# Reading a Binder Interface, One Variant at a Time

The target is an N-acetyltransferase domain-containing protein from Pseudonocardiaceae.

Target sequence: MKVDLVLVGENDKPVLANLLQLYLHDFAEIRFEALTPHGTYTYNYLDPYFTETATREAYFIMADGELVGFAMARSDVDNDGSWNVAEFFVVRARRRNGIARQAAMSLFARHPGVWTLNYDHVNKPAAVFWRSVAAGLIAEAELPDARTRLRFRAGR

Starting binder, the first reference: MKKKIKVESLVEAADGKRFTEEMEAEVDPYDREEMDRVINRIVREVVERVKKENGIDDDEDLRVIKMKLLGLEGVKLLLR

Computed backbone of the complex, before any changes:
């Protein structure tokens, strides 16, 4: 099985927006967030991935040419050369097949060095997954509202 | 909007020896990017301080195995 990351262009922004809703819905089950009057979950950071492209990258995750998810990464905000996994999603039907691990390793390889991410404690599968790929762990911070931030080296 | 916080860090050296450091910062906890900047800065500063204070080689990999942010009690964050 071949996993590829394909940069999301502005013309495909609505596709990414749809995938974000699936992703946020998984989260809303854990955190109980209400819908807007338009039937969507709020996400405030989509537009910057198409206006600040030097520091923000969105990718479709493709498995054997099939769209199976997305990854959103940004240069970390303090300009220290690190990158952040802002959002990361594989559709439920394609989980537990190594797709997420291959996609994460491919993402890290695009920017070798220091990476950060945050995970939610109540999202147990994500916590296990991210700790398994963050082998070169540098720091771990406990955040408000039951979240953890990892800082690690990746992308060899 | 910004809150004054204390940050307690537990740092572990390669030989398993542990050090506690405390730093102060100000942060708006509802500003995701500001939180990221403050945490990144403190991780770097605390590692540098421990190395300097204890004669640890600059190329040794220290870990910040626990970091607590005091002063943010009751903060509830958006879904994303």
């Amino acid at each position: 099985m071949k996993v590829d990351l394909v940069l999301v262009g502005e013309n495909d922004k609505p596709v990414l927006a749809n995938l974000l809703q699936l992703y946020l819905h998984d989260f809303a089950e854990i955190r109980f967030e209400a819908l807007t009057p338009h039937g969507t979950y709020t996400y405030n950071y989509l537009d910057p991935y198409f206006t600040e492209t030097a520091t923000r990258e969105a990718y479709f995750i493709m498995a054997d040419g099939e769209l199976v998810g997305f990854a959103m990464a940004r240069s970390d905000v303090d300009n220290d050369g690190s990158w952040n996994v802002a959002e990361f999603f594989v559709v439920r039907a394609r989980r537990r097949n190594g797709i997420a691990r291959q996609a994460a390793m491919s993402l890290f390889a695009r920017h070798p060095g220091v990476w950060t991410l945050n995970y939610d404690h109540v999202n147990k599968p994500a916590a296990v997954f991210w700790r398994s790929v963050a082998a070169g762990l540098i720091a771990e911070a406990e955040l408000p509202d039951a979240r953890t931030r990892l800082r690690f080296r990746a992308g060899r | 909007m910004k809150k004054k916080i204390k940050v307690e860090s537990l740092v572990e050296a390669a030989d398993g020896k542990r050090f506690t450091e405390e730093m102060e910062a100000e942060v708006d906890p509802y500003d995701r990017e500001e939180m990221d900047r403050v945490i990144n800065r403190i991780v770097r500063e605390v590692v540098e301080r421990v190395k300097k204070e204890n004669g640890i080689d600059d190329d040794e990999d220290l870990r910040v195995i626990k970091m607590k942010l005091l002063g943010l009690e009751g903060v509830k964050l958006l879904l994303r």

Everything below is computed: a structure prediction model supplies both the poses and the interface score behind each outcome, and no assay has tested any of it.

## Helix 1 beside the target's Arg74 and Glu87

Is the R32Y + D36E variant worth pursuing for binding? No, it is predicted to bind worse, so the reference stays. Both residues sit on the binder's helix 1. Arg32 forms a salt bridge with the target's Glu87, although the target's Arg74, also positive, is close by. Tyr32 rests on the target's Tyr45 instead. Asp36 pairs with the target's Arg74 and Arg149, while Glu36 keeps only Arg74. The pose also shifts. Losing two charge pairs probably costs more than the new aromatic contact returns.

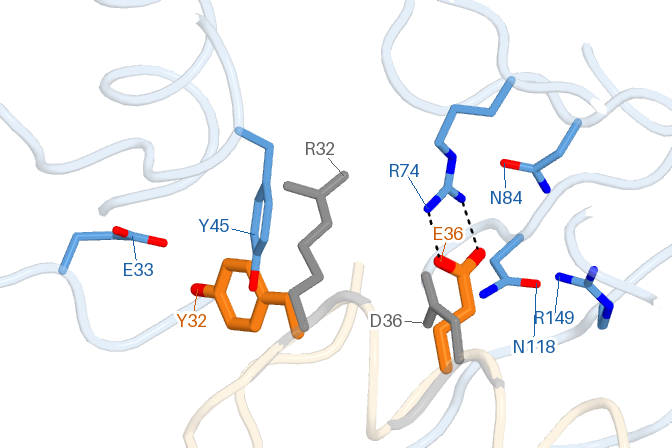
R32Y and D36E, with the old side chains gray, the new ones orange and the target's residues, including Tyr45, Arg74 and Arg149, blue. Dashes in these pictures mark polar contacts in a single prediction; the text follows the consensus of the predictions, so the two can differ.

Should I prioritize R32E + V64I + K66E + L79V when choosing which binders to make? No, deprioritize it; predicted binding falls, and the reference is kept. Glu32 loses the pair with the target's Glu87. On strand 3, Lys66 has a salt bridge with the target's Glu142, which Glu66 only grazes. In the loops, Ile64 still bonds backbone to backbone with the target, but Val79 gives up Leu79's packing on the target's Leu24, Phe27 and Ala28. Two of the mutations place negative charge near target glutamates, a likely handicap, though the four can't be separated.

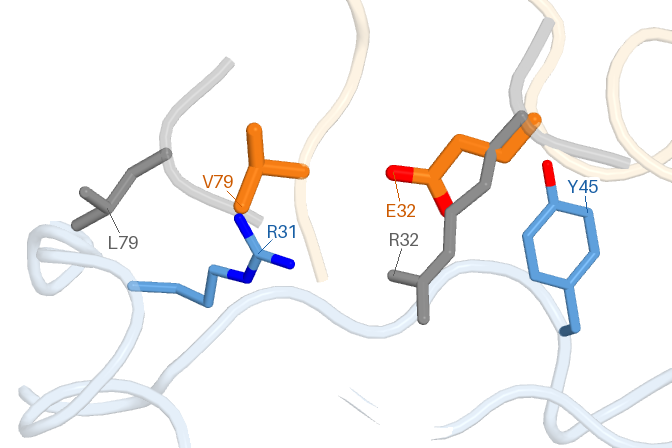
L79V and R32E, shown with the target's Arg31 and Tyr45.

Does the D36L + L72V variant weaken or strengthen the association of the binder with the target? It weakens it greatly, by prediction, and the reference is unchanged. The model doesn't settle on a way for this variant to dock, so there are no new contacts to read. In the reference, Asp36 pairs with the target's Arg74 and Arg149, and Leu72, in a loop, lies against the target's Pro144. Leucine at 36 has no charge to offer two arginines, which may be the larger loss, since valine at 72 is still hydrophobic.

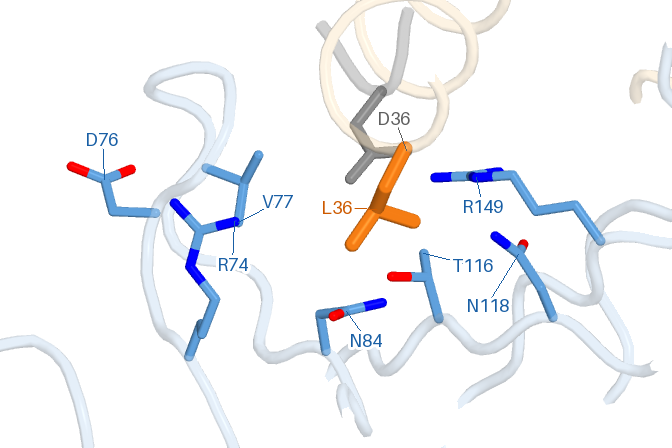
D36L, shown with target residues including Arg74, Val77 and Arg149.

Does the R32N variant outperform the reference at binding? No, it is predicted to underperform by a wide margin, and the reference stands. This is a single mutation, so the result belongs to position 32 alone. Asparagine is polar but uncharged and can't replace Arg32's salt bridge with the target's Glu87. That is the likely reason the predicted pose falls apart, even though the mutation also removes a like charge from beside the target's Arg74.

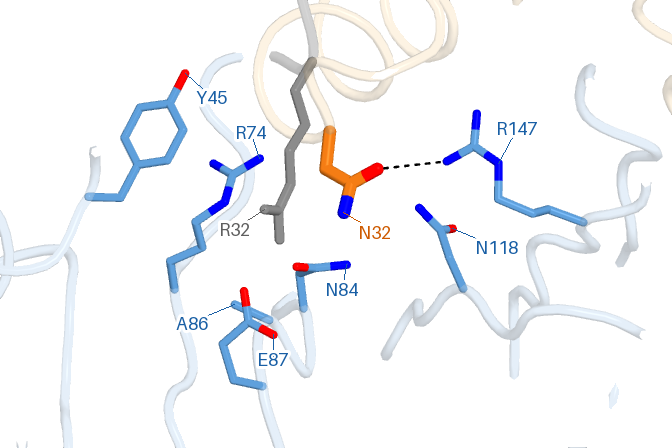
R32N, shown with target residues including Tyr45, Arg74 and Glu87.

## The middle of helix 1

Is the R37M variant worth pursuing for binding? No, it is expected to bind worse, and the reference stays. Arg37 lies against the target's Val77; Met37 makes only slight contact with Val77 and Arg74. The pose shifts, and the neighboring Asp36 trades its salt bridges with the target's Arg74 and Arg149 for one with Arg147. The cost probably comes through that disturbed charge network as much as through residue 37 itself.

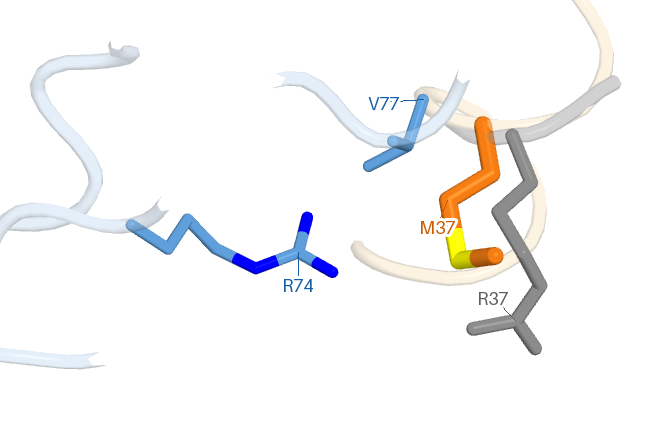
R37M, shown with the target's Arg74 and Val77.

Should I prioritize D36A + R37L + V43S + K76E when choosing which binders to make? No, deprioritize it; predicted binding falls steeply, and the reference is kept. No dependable pose emerges. In the reference, Asp36 pairs with target arginines, Arg37 covers the target's Val77, Val43 covers the target's Ala139, and Lys76, in a loop, lies lightly near the target's Asp145. The set strips charge from 36 and 37, makes 43 polar and turns 76 negative near an aspartate. Any of these could hurt, and the variant doesn't say which does.

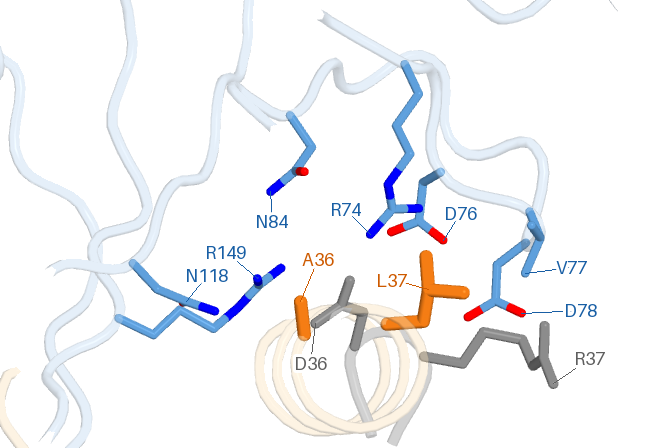
D36A and R37L, shown with target residues including Arg74, Val77, Asp78 and Arg149.

Does the D36T + I39Y + N40R + L69N variant weaken or strengthen the association of the binder with the target? It weakens it severely, according to the model, and the reference remains. Again the binder has no reliable placement. Three of the mutations fall on helix 1, where Asp36 and Asn40 both bond to the target's Arg149 and Ile39 packs on Arg149 and Leu143. Leu69, on strand 3, has only light contact with the target. Swapping Asp36 for a neutral residue and Asn40 for a positive one beside Arg149 is a plausible cause.

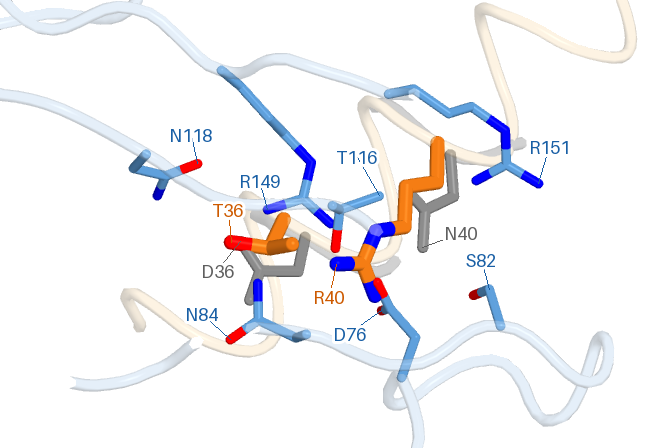
N40R and D36T, shown with target residues including Asp76, Ser82, Arg149 and Arg151.

Does the R32N + L77V variant outperform the reference at binding? No, it is predicted to do far worse, and the reference stands. The pose is unreliable here too. Leu77, in the C-terminal loop, packs on the target's Asp145 and Arg147, and its backbone bonds to Asp145. R32N is already predicted to be very harmful alone, so this pairing reveals little about L77V.

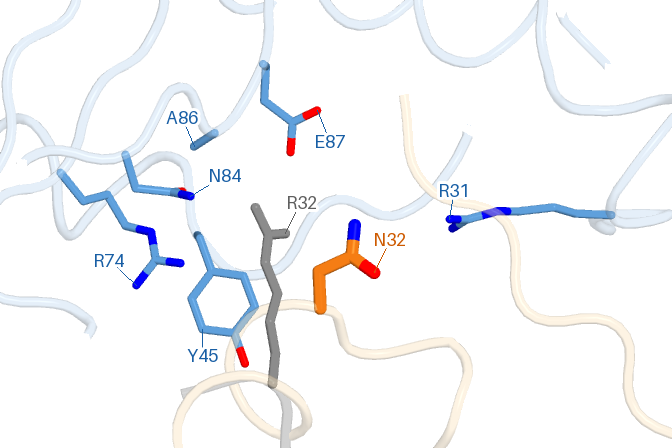
R32N, shown with target residues including Tyr45, Arg74 and Glu87.

Is the E33Y + D36E + R44K + M67H variant worth pursuing for binding? No, predicted binding is worse, and the reference stays. The binder docks differently. Glu33 loses its salt bridge with the target's Arg56, and Tyr33 lies on the target's Phe27, Arg31 and Arg147. Glu36 ends up near the target's Glu33, a like charge. Lys44 loses Arg44's salt bridges with the target's Asp78 and Asp80, and His67 loses Met67's strand contacts. The lost charge pairs are a reasonable explanation, but the mutations can't be ranked.

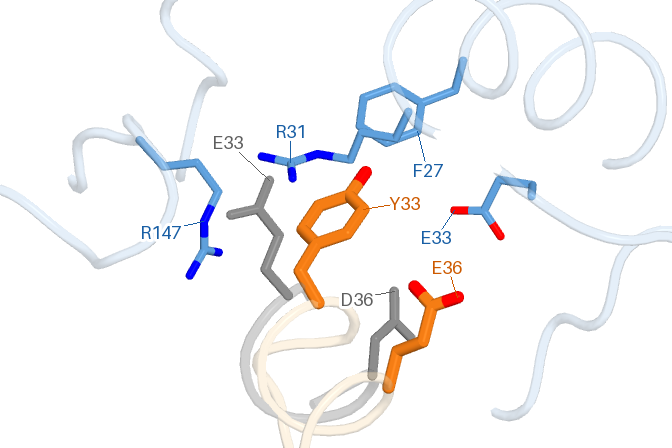
E33Y and D36E, shown with the target's Phe27, Arg31, Glu33 and Arg147.

## The loop before strand 3, and helix 1's hydrophobic face

Should I prioritize R63K when choosing which binders to make? Yes, prioritize it; predicted binding rises, and this variant becomes the reference. Residue 63 sits in a loop at the edge of the interface. Arginine and lysine alike only brush the target's Leu137 and Ile138, and both are positive. The contacts don't explain the gain.

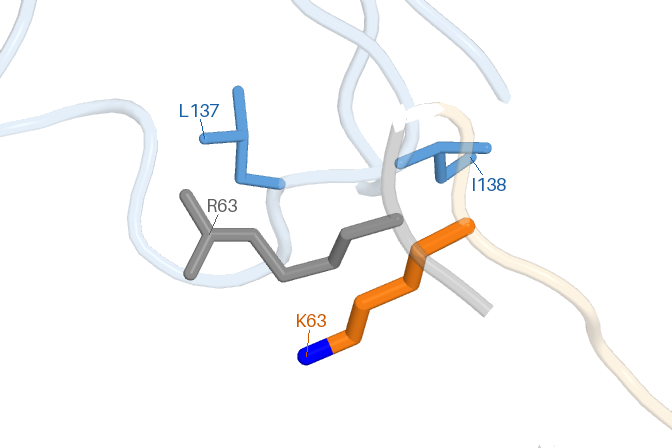
R63K, shown with the target's Leu137 and Ile138.

Does the I39L + I42A variant weaken or strengthen the association of the binder with the target? It strengthens it considerably, by prediction, and both mutations carry forward into the new reference. Ile39 packs on the target's Arg149; Leu39 reaches Leu143 as well. Residue 42 has no steady contact with the target before or after. Nearby, Asn40 gains a hydrogen bond to the target's Ser82, and Arg41 a salt bridge with Asp78. The extra hydrophobic contact at 39 may help, but the two mutations weren't tested apart.

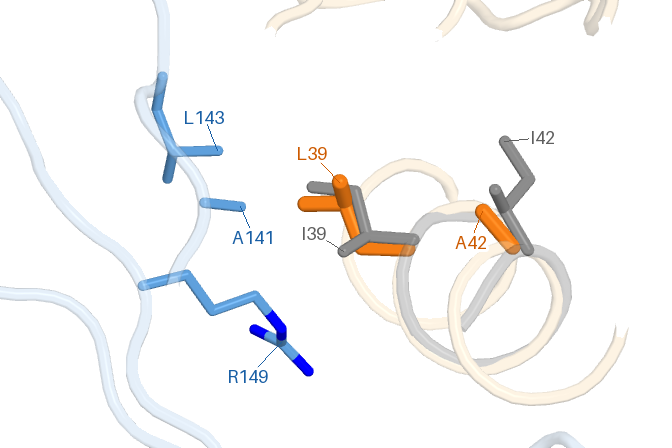
I39L and I42A, shown with the target's Ala141, Leu143 and Arg149.

## The C-terminal loop

Does the L77I + L78V variant outperform the reference at binding? No, it is predicted to underperform badly, and the reference stands. The backbone at 77 loses its hydrogen bond to the target's Asp145, and the backbone at 78 loses its bond to Arg147. Leu79 also slips off the target's Leu24 and Ala28. Both new side chains are still hydrophobic, so the lost backbone bonds are the likelier problem.

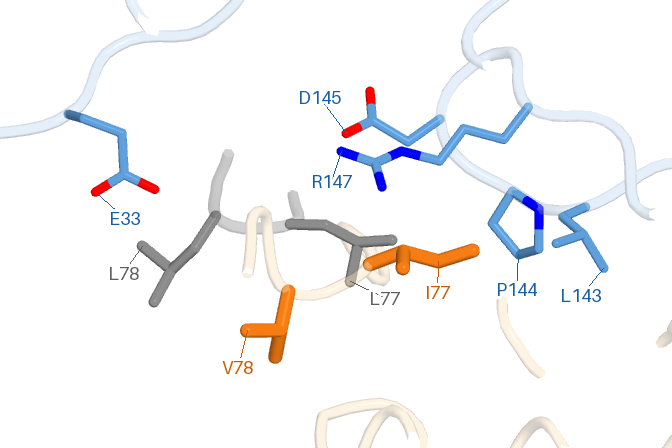
L77I and L78V, shown with target residues including Pro144, Asp145 and Arg147.

Is the R32E + D36G + K76Y + L78I variant worth pursuing for binding? No, it is predicted to bind far worse, so the reference is kept. The model finds no trustworthy pose. In the reference, Arg32 packs on the target's Tyr45 and pairs with Glu87, while Asp36 pairs with Arg74 and Arg149. Glu32 would oppose Glu87, and glycine at 36 has no charge at all. Those two changes are likely contributors; the parts played by 76 and 78 are unclear.

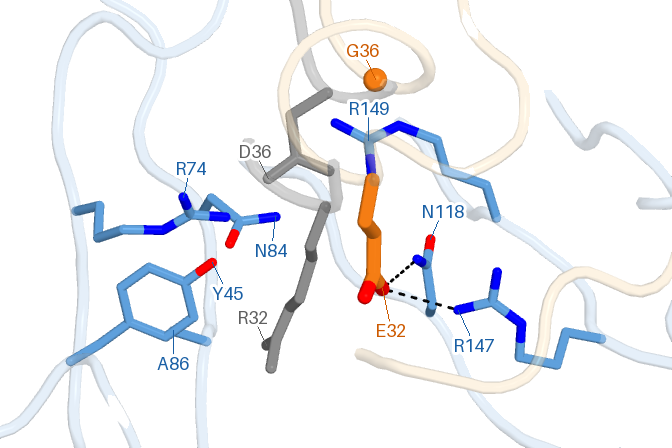
R32E and D36G, shown with target residues including Tyr45, Arg74 and Arg149.

## Helix 1 beside the target's Asp78

Should I prioritize R41K when choosing which binders to make? No particular reason; predicted binding is about the same, and the reference keeps Arg41. This helix 1 arginine forms a salt bridge with the target's Asp78, which Lys41 touches only lightly. Lysine does keep the positive charge near the aspartate, perhaps enough to offset the looser contact.

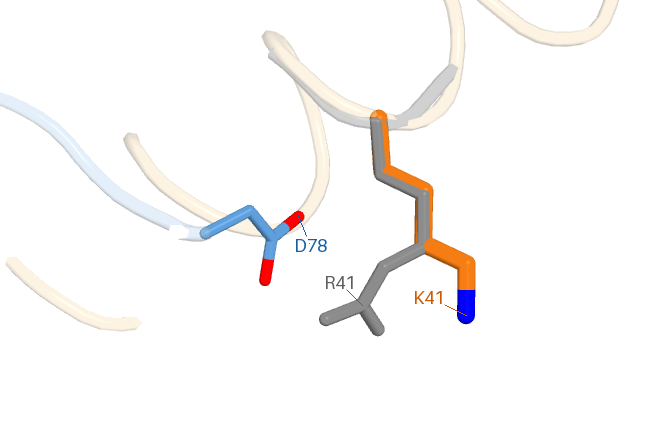
R41K, shown with the target's Asp78.

Does the E21V + R37K + I65P + L78P variant weaken or strengthen the association of the binder with the target? It strengthens it, by prediction, and all four mutations enter the new reference. On helix 1, Lys37 packs on the target's Asp78, where Arg37 packed on Val77. Pro78 keeps the backbone hydrogen bond to the target's Arg147. Residue 21, on strand 2, has no steady target contact, and residue 65, in a loop, grazes Glu140 either way. Lysine's positive charge beside Asp78 may contribute, but the gain belongs to the set.

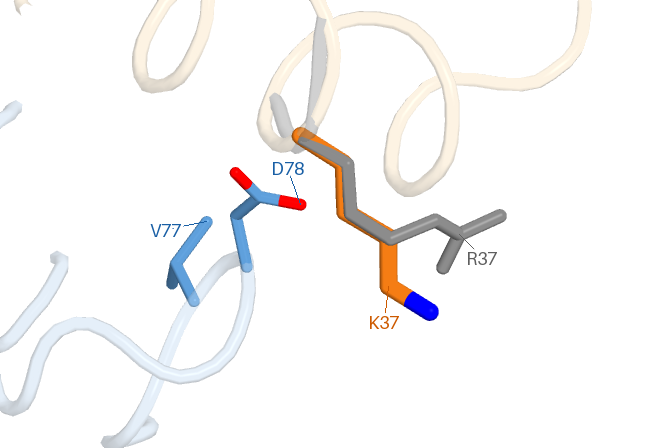
R37K, shown with the target's Val77 and Asp78.

## Strand 3 and the loop that follows

Does the M67I variant outperform the reference at binding? No, it is predicted to do far worse, and the reference stands. Met67, on strand 3, bonds backbone to backbone with the target's Glu140 and Glu142 and packs on Ala141. Ile67 only skims that stretch. The pose shifts, and Asp36 and Leu39 both lose the target's Arg149. Isoleucine is hydrophobic too, so the lost strand pairing is a better explanation than polarity.

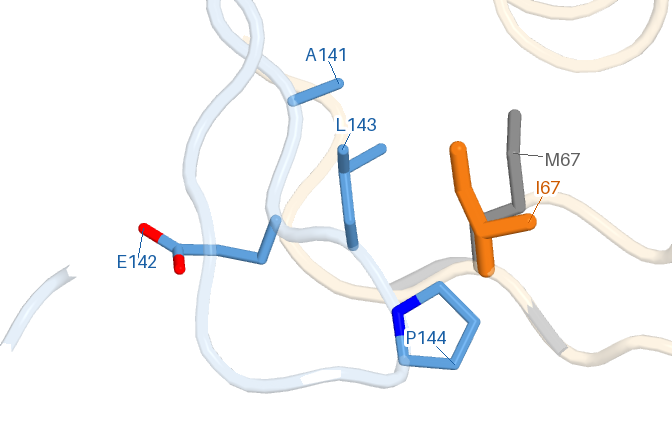
M67I, shown with the target's Ala141, Glu142, Leu143 and Pro144.

Is the L39I + R41K + L77I + P78G variant worth pursuing for binding? No, predicted binding is worse, and the reference stays. Ile39 keeps its packing on the target's Leu143 and Arg149, and Ile77 keeps its backbone bond to Asp145. Lys41 touches Asp78 only lightly. Gly78 loses the backbone bond to Arg147, and the binder's Arg80 lets go of the target's Leu24 and Tyr43. The changes around 78 and 80 may matter most, though nothing here isolates them.

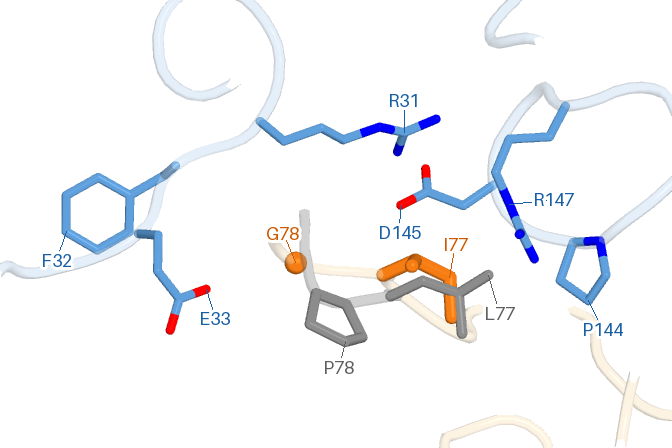
L77I and P78G, shown with target residues including Glu33, Asp145 and Arg147.

The best design overall is the reference carrying E21V, R37K, I39L, I42A, R63K, I65P and L78P, predicted to bind far better than the starting binder.

Final design: MKKKIKVESLVEAADGKRFTVEMEAEVDPYDREEMDKVLNRAVREVVERVKKENGIDDDEDLKVPKMKLLGLEGVKLPLR

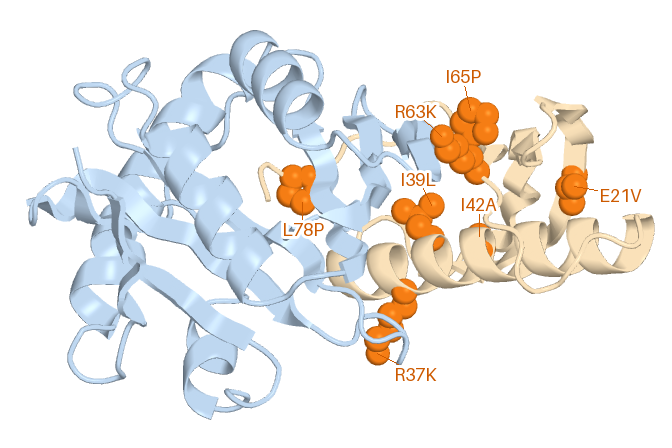
The whole final complex, with the target pale blue, the binder pale orange and the side chains that differ from the start as orange spheres.

## What this target wants from a binder

The predictions favor a helix 1 whose charges answer the target's. Position 32 wants arginine, facing Glu87: asparagine fails alone, and tyrosine and glutamate fail in company. Position 36 wants aspartate, between Arg74 and Arg149; every replacement there lost, though always alongside other mutations. Glu33 suits Arg56 and Arg74. Near Asp78 and Asp80, positive side chains fit at 37, 41 and 44, with lysine as good as arginine at 41 when tested alone. Position 39 wants a hydrophobic side chain, probably leucine.

Beyond the helix, Met67 should stay, because its strand pairing appears sensitive even to isoleucine. Leu77 and Leu79 supply hydrophobic contact, Arg80 pairs with Glu87, and position 78 seems to matter mainly for its backbone bond to Arg147, which proline preserves.

What to avoid, on these predictions, is neutral or negative side chains at 32, loss of the acid at 36, and changes that disturb the backbone pairing at 67 or 78.